The target is UPF0102 protein CGS59_13735.

Target sequence: MNRAETGRRGEAAAARWYQKQGAQLLAHNYHTRMGELDLVLREPDGTIVICEVKTRSQGMLQRPAAAVDPAKQHRLICAAQGYLQQAGQSEEPVRFDVAEVVPLDSGRWMVHIIKGAFLCET

Starting binder sequence: DHRAVADSIGGAVAMARDPGNREILREIERLRERLRRLPRDSPEARRAATEIFRRLVELVRELERLAR

Co-folded model of the target and the binder:
């Protein structure tokens, strides 16, 4: 399985995790001039979730997951603002999550969500 | 995945007999107890939660191997 296909399946696994919790997927691979948003979701309470998906192999799990560095945090915040303006959702509360996703040999996926991995200035 | 765990109940019995898997389970329990004591959303809590996840991945992979 090539890297692009593995990435797509990992993103789908993360999206399914949120959807099982009642969230609605609003956008997938949403492009802006500041970058791409992996997943945009709405939780049942109305919170908009911007989720960065990191696919991890077994070997990569031996190292701590890399934090989203401040420059990337800024780009994601700007991209989220662009999305929210275009969608008419600028007033909704926003949270930034990181999903770690691990493919199993069976073809199933394990998902770990780090909710609120960094804060957006109120 | 909850379905993967349910499908491997027989594997869970075999896993409990293996000394290496029992040590991983004990480590997970120690980490869970530590996590309860940490401030929510602290860097330390996130690291502990990530380590628990890593150990769970190890156990689930072993369960899948045993279910073959």
């Amino acid at each position: 399985m090539n890297r692009a296909e593995t990435g797509r399946r990992g993103e789908a696994a993360a999206a399914r995790w949120y959807q099982k919790q009642g969230a609605q997927l609003l956008a997938h691979n949403y492009h802006t001039r500041m970058g791409e948003l992996d997943l945009v979701l709405r939780e049942p309470d109305g919170t908009i979730v911007i989720c960065e998906v990191k696919t991890r192999s077994q070997g990569m799990l031996q190292r701590p997951a890399a934090a989203v560095d401040p420059a990337k945090q800024h780009r994601l915040i700007c991209a989220a603002q662009g999305y929210l303006q275009q969608a008419g959702q600028s007033e909704e509360p926003v949270r930034f999550d990181v999903a770690e996703v691990v493919p199993l040999d069976s073809g199933r996926w394990m998902v770990h969500i780090i909710k609120g991995a960094f804060l957006c200035e109120t | 995945d909850h379905r993967a765990v349910a499908d491997s109940i027989g594997g869970a019995v075999a896993m409990a007999r293996d000394p290496g898997n029992r040590e991983i389970l004990r480590e997970i329990e120690r980490l869970r107890e530590r996590l309860r004591r940490l401030p929510r959303d602290s860097p330390e809590a996130r690291r502990a939660a990530t380590e628990i996840f890593r150990r769970l991945v190890e156990l689930v992979r072993e369960l899948e191997r045993l279910a073959r």

All structures and binding effects here are computed rather than measured, and they may be mistaken.

## Variant 1: T50->D

Q: Is T50->D, in the binder's third helix, likely to make it stickier toward the target?

A: Yes, it is predicted to be stickier, and this variant becomes the incumbent, the best design so far. T50 only grazes the target's E100 and H112. D50 forms a salt bridge with target R56, rests against P64 and A65, and hydrogen-bonds to the A65 backbone, while binder R54 gains contact with target R63. These gains apparently outweigh having a like charge nearby in target E100.

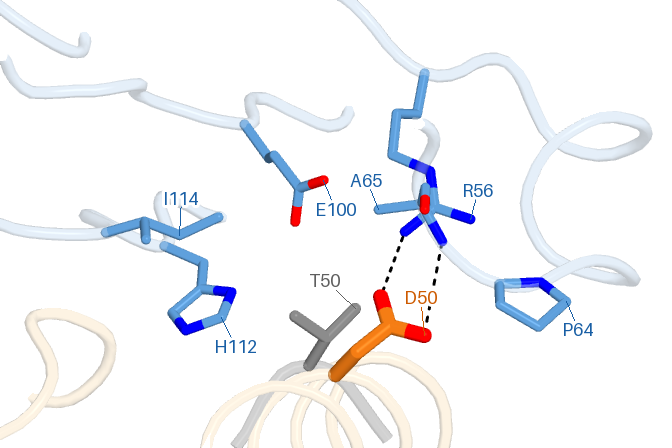
T50->D, with the old side chain gray, the new one orange, and target residues including R56, P64, A65 and E100 blue. Each close-up shows one of several predicted models, with close polar atoms joined by dashes; a bond that most other predictions lack is treated as absent in the text.

## Variant 2: E64->N

Q: True or false: the E64->N variant is predicted to bind less tightly than the incumbent.

A: True, and by a wide margin. In helix 3, E64 lies against target L104 and hydrogen-bonds to target S106. With N64, no reliable bound structure emerges. The shorter, neutral asparagine may be unable to keep those contacts.

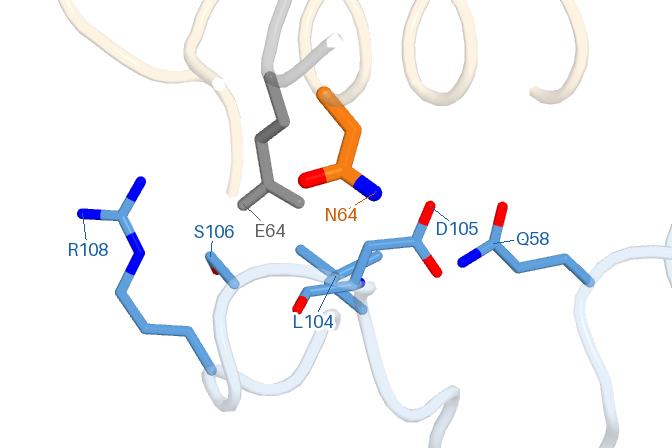
E64->N with target residues L104, D105, S106 and R108.

## Variant 3: R61->V

Q: With R61->V, would the binder hold the target more firmly?

A: No, its predicted hold is far weaker. R61, in helix 3, leans on target Q58. The variant is modelled in a different arrangement, with V61 against target R16. A short, branched valine probably cannot reach Q58, and it also suits a helix less well.

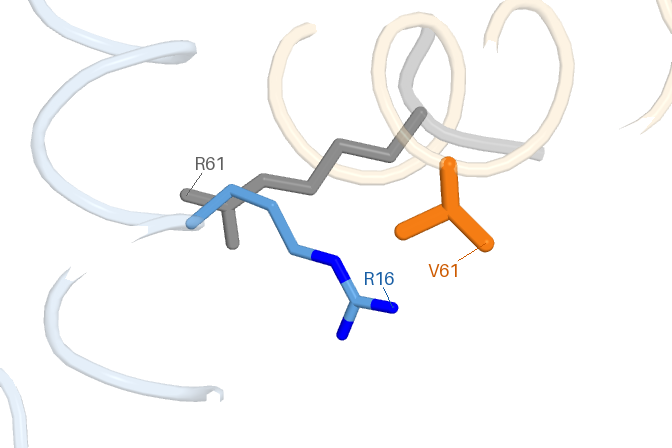
R61->V beside target R16, with the old binder overlaid on the new pose.

## Variant 4: F53->L

Q: Can you say whether the binder attaches better after F53->L?

A: It is predicted to attach far less well. From helix 3, F53 sits on the target's strand residues V102, M110, V111 and H112. The leucine variant cannot be placed with confidence. Leucine is also hydrophobic, which suggests that this surface needs the size or flat shape of the ring.

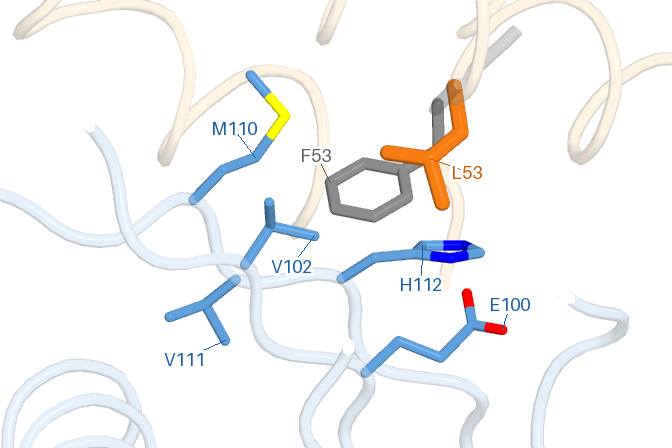
F53->L with target residues V102, M110, V111 and H112.

## Variant 5: I9->R

Q: If we make I9->R, do we lose affinity?

A: Yes, predicted affinity falls sharply. I9, in helix 1, makes a nonpolar contact with target M110, and the arginine variant finds no convincing way to dock. A long, charged side chain is probably costly to bury against methionine.

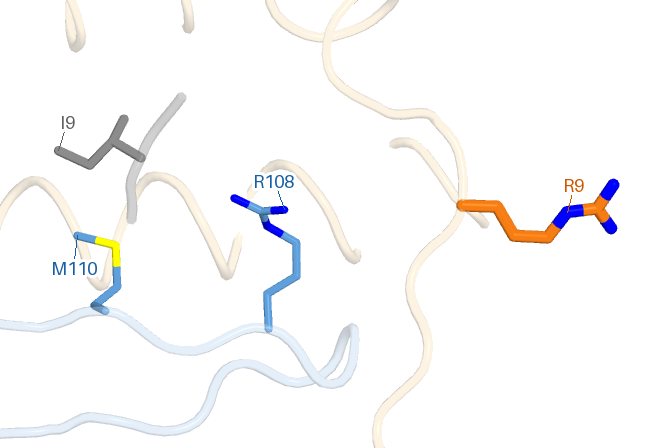
I9->R near target R108 and M110, with the variant overlaid on the earlier pose.

## Variant 6: D50->H

Q: Is D50->H harmful or helpful to the complex?

A: Neither; it is predicted to be roughly neutral, so D50 stays. Histidine gives up the salt bridge to target R56 and the bond to A65, but keeps touching P64, and both contacts target L61 and hydrogen-bonds to its backbone.

The binder shifts, bringing its F53, R54 and V57 against target L61, Q62 and Q58, respectively. Binder R54 escapes the like charge of target R56 but leaves R63, and binder R46 loses its bond to the target's A117 backbone. The gains and losses seem to cancel.

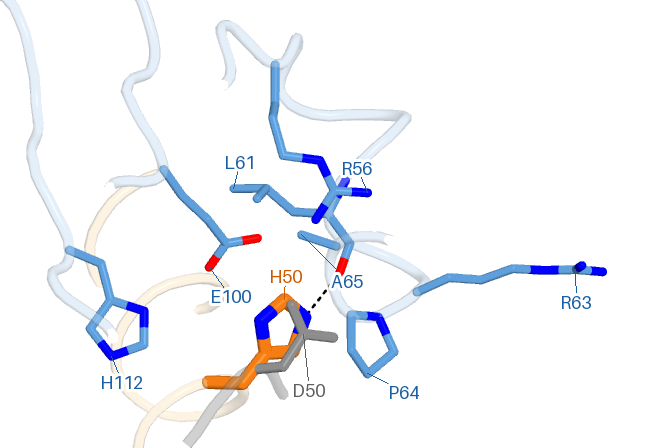
D50->H with target residues R56, L61, P64 and A65.

## Variant 7: A49->Y

Q: Is A49->Y likely to make the binder stickier?

A: No, it is predicted to be much less sticky. A49, in helix 3, just brushes target H112. Y49 hydrogen-bonds to target E100 and H112 and lies against I114. Binder L35 also meets target H112, and binder F53 meets target R56 and E100.

However, binder R46 loses its contact with target I114 and its bonds to the G116 and A117 backbone. The bulky tyrosine may displace R46, costing more than the new contacts return.

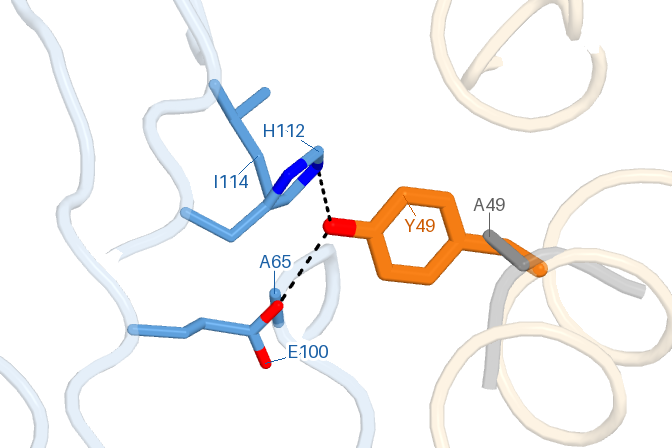
A49->Y near target E100, H112 and I114, with the old binder overlaid on the new pose.

## Variant 8: V57->M

Q: True or false: the V57->M variant binds less tightly than the incumbent.

A: True; its computed binding is far weaker. V57, in helix 3, nestles among target L61, V102 and M110, whereas the methionine variant has no dependable placement. Both residues are nonpolar, so the likely problem is fitting a longer chain into the space valine fills.

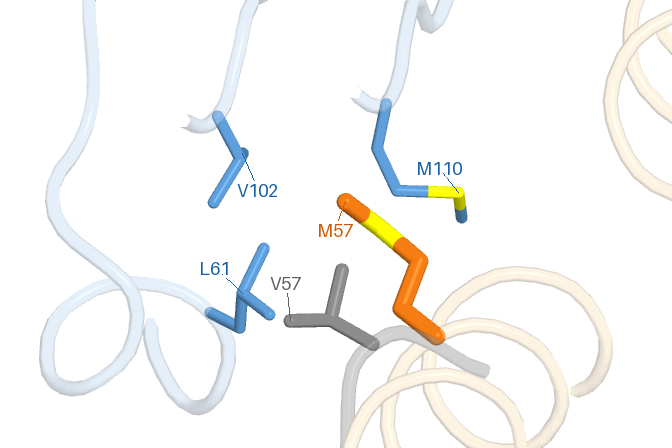
V57->M with target residues L61, V102 and M110.

## Variant 9: F53->E

Q: Would a binder carrying F53->E grip the target more firmly?

A: No, it is expected to grip far less firmly. The ring that covers target V102, M110, V111 and H112 is gone, and no trustworthy complex results. Charge is a poor match for this largely nonpolar patch, but leucine fares badly too, so losing the ring may be explanation enough.

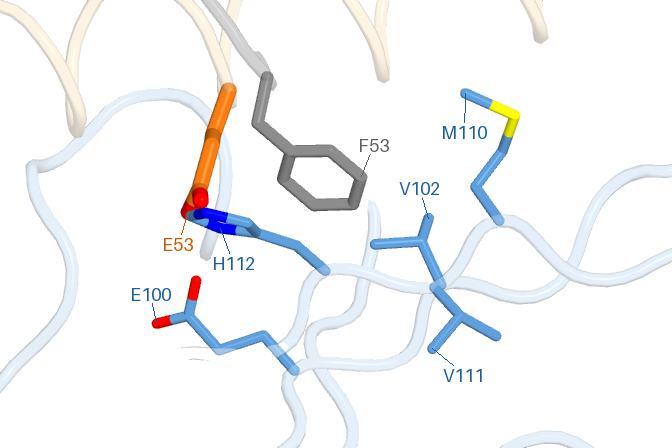
F53->E near target E100, V102, M110 and H112, with the variant overlaid on the earlier pose.

## Variant 10: E64->P

Q: Could you say whether E64->P lets the binder attach better than before?

A: It attaches much less well in the prediction. E64's contact with target L104 and bond to S106 disappear as the binder settles differently, leaving P64 only skimming target W17 and V111. Proline cannot make that side-chain hydrogen bond and may also distort the end of helix 3.

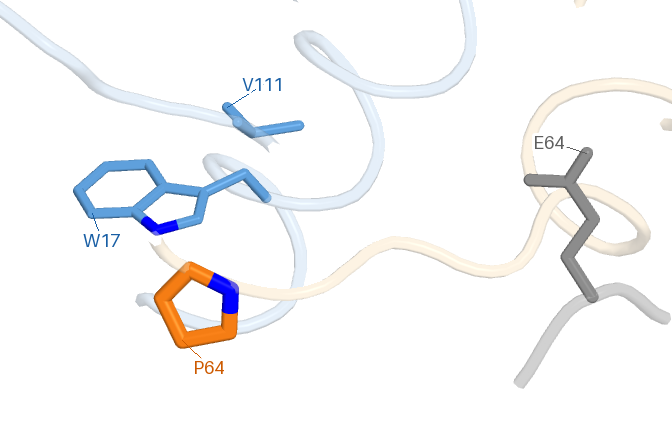
E64->P near target W17 and V111, with the old binder overlaid on the new pose.

## Variant 11: R54->D

Q: If we make R54->D, does it cost affinity?

A: Yes, predicted affinity falls. R54, in helix 3, rests on target L61 and R63, close to the like charge of target R56. D54 forms salt bridges with both target arginines. Yet binder D50 loses its own bridge to R56 and its bond to the target's A65 backbone, and binder V57 leaves target L61. The two aspartates may compete for R56, so removing a repulsion brings no net benefit.

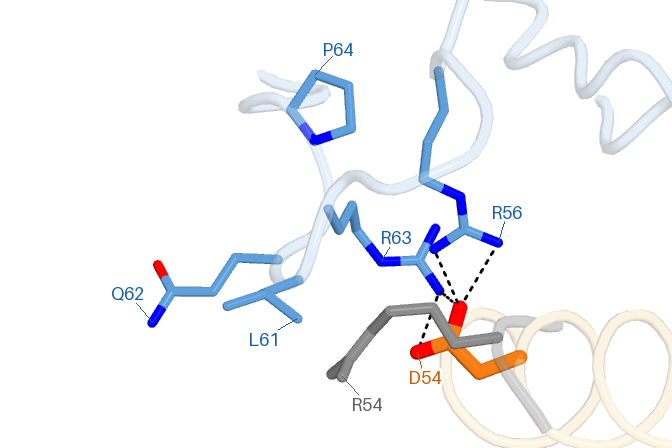
R54->D with target residues R56, L61 and R63.

## Variant 12: D50->S

Q: Does D50->S harm or help the complex?

A: It is predicted to harm it. D50's contacts with target R56, P64 and A65 vanish, and S50 only just reaches target E100 and H112, like the original threonine. Binder R46 also loses its bond to target A117, and binder R54 parts from target R56 and R63. Since histidine roughly matches aspartate, reaching the target around P64 and bonding to its backbone may matter more than negative charge.

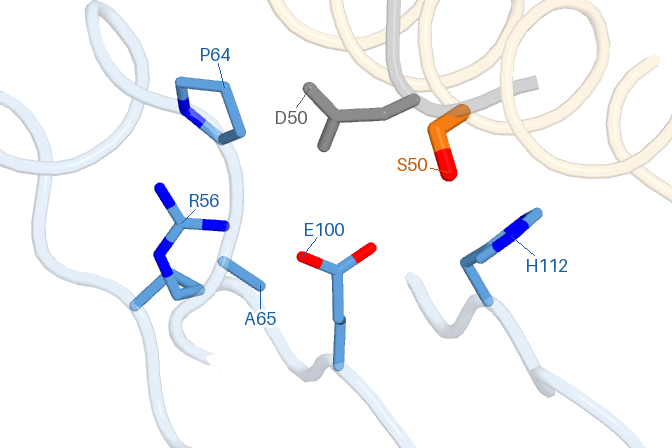
D50->S with target residues R56, P64, A65, E100 and H112.

## Variant 13: V57->W

Q: Is V57->W likely to give a stickier binder?

A: No, the prediction is for a far less sticky one. Valine's fit against target L61, V102 and M110 gives way to an uncertain docking. Tryptophan is probably too large, in keeping with the methionine result.

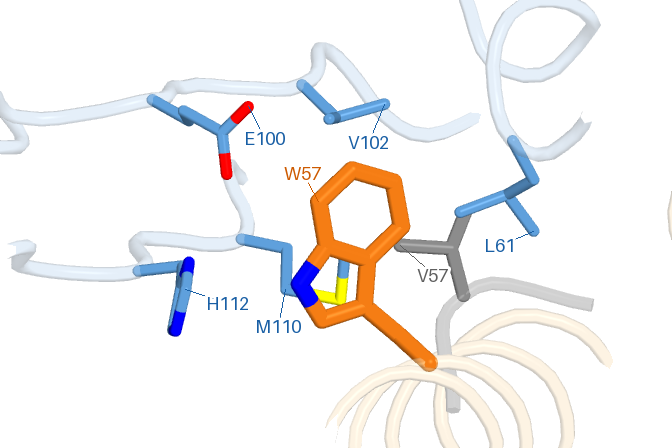
V57->W with target residues including L61, V102 and M110.

## Variant 14: R61->T

Q: True or false: R61->T leaves the binder less tightly bound than the incumbent.

A: True; modelled binding is much looser. R61 lies against target Q58, while the threonine variant yields no credible bound arrangement. Threonine is short and branched like valine, and its hydroxyl brings no rescue. Arginine's length, charge or preference for helices could each contribute.

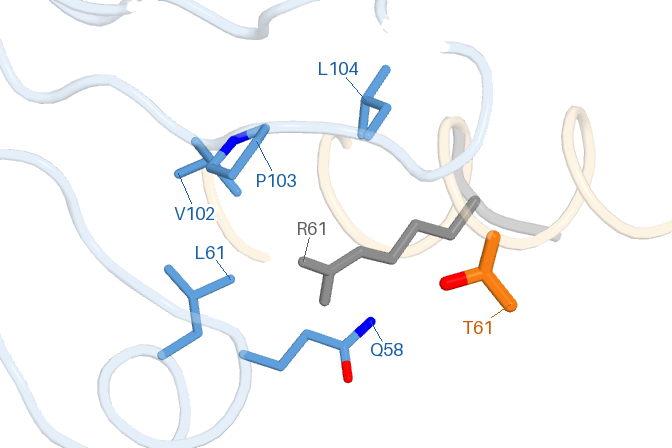
R61->T near target Q58, L61, P103 and L104, with the variant overlaid on the earlier pose.

## Variant 15: P19->Q

Q: Given P19->Q, would the binder hold on more firmly?

A: Yes, it is predicted to hold far more firmly, and this variant becomes the incumbent, retaining D50. Neither P19 nor Q19, in helix 1, makes lasting contact with the target. Elsewhere, binder A4 gains contact with target H112 and binder L56 with target M110, while binder R46 loses its bond to the target's A117 backbone.

Direct contacts at position 19 do not explain the gain. Replacing proline restores a backbone hydrogen-bond donor, which may steady helix 1 or let it sit better.

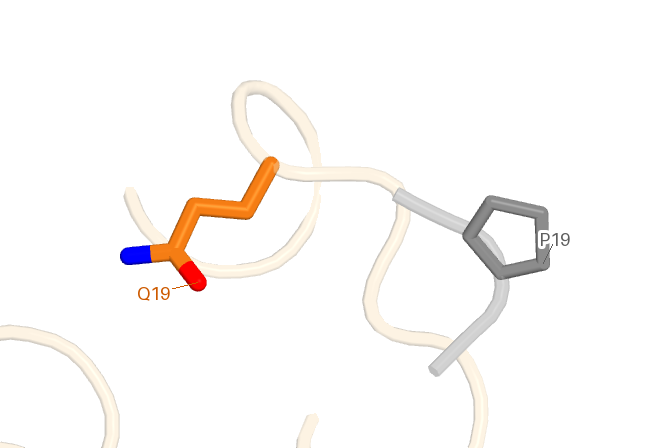
P19->Q, with the old binder overlaid on the new pose and no target residue near enough to draw.

## Variant 16: D7->K

Q: Can you say whether attachment improves after D7->K?

A: No, predicted attachment is far poorer. D7, in helix 1, hydrogen-bonds to target W17, whereas K7 finds no consistent partner. Binder R3 and A4 also leave W17, and binder D1 loses its salt bridge with target K115. Contacts gained between binder R46 and target A117, and between binder D50 and target P64, do not compensate. Lysine's side chain cannot accept a hydrogen bond from tryptophan, and that loss may loosen the start of the helix.

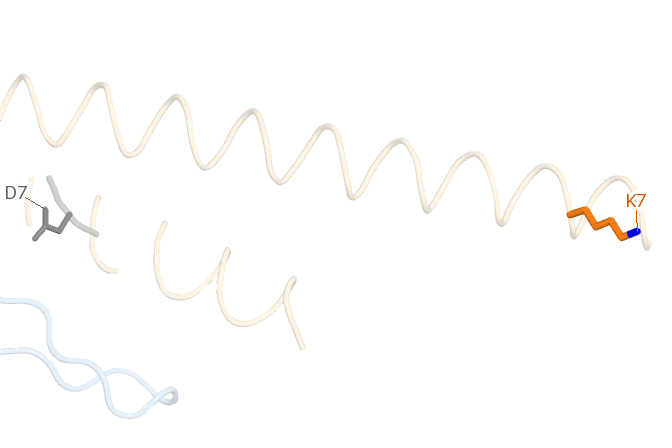
D7->K, with the old binder overlaid on the new pose and no target residue within drawing range.

## What the target wants

The best design carries T50->D + P19->Q. It is predicted to bind far better than the starting binder, with a confidently modelled interface.

Final sequence: DHRAVADSIGGAVAMARDQGNREILREIERLRERLRRLPRDSPEARRAADEIFRRLVELVRELERLAR

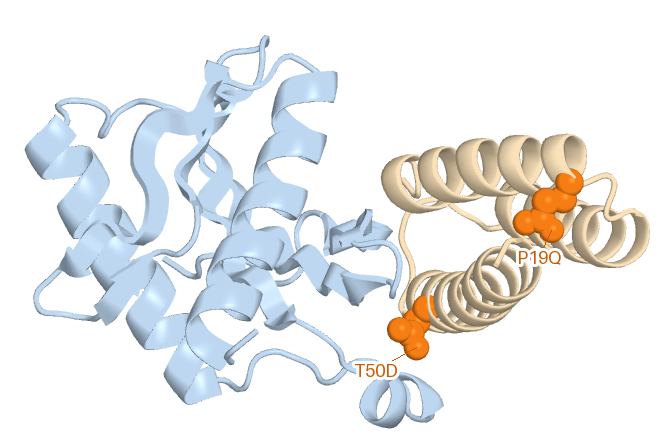
The final complex, with the target pale blue, the binder pale orange, and the side chains from T50->D + P19->Q as orange spheres.

The predictions favor a closely fitted nonpolar center on binder helix 3: aromatic F53 over target V102 and M110 through H112, compact V57 among target L61, V102 and M110, and L56 and V60 on M110.

Around that center, they favor polar side chains with enough reach. Binder position 50 does best as aspartate or histidine, engaging the target near P64. Binder R46 bonds to the target backbone at K115 and G116, while binder R54, R61 and E64 meet target L61, Q58 and S106, respectively. In helix 1, they favor a hydrogen-bond acceptor at position 7 for target W17, nonpolar I9, and glutamine over proline at 19.

Mutations to avoid, by these predictions, remove the ring at 53, add bulk at 49 or 57, shorten 61 or 64, or put a positive charge at 7 or 9. Even new hydrogen bonds or salt bridges, as with binder Y49 and D54, can come with weaker predicted binding when neighboring residues lose their own contacts.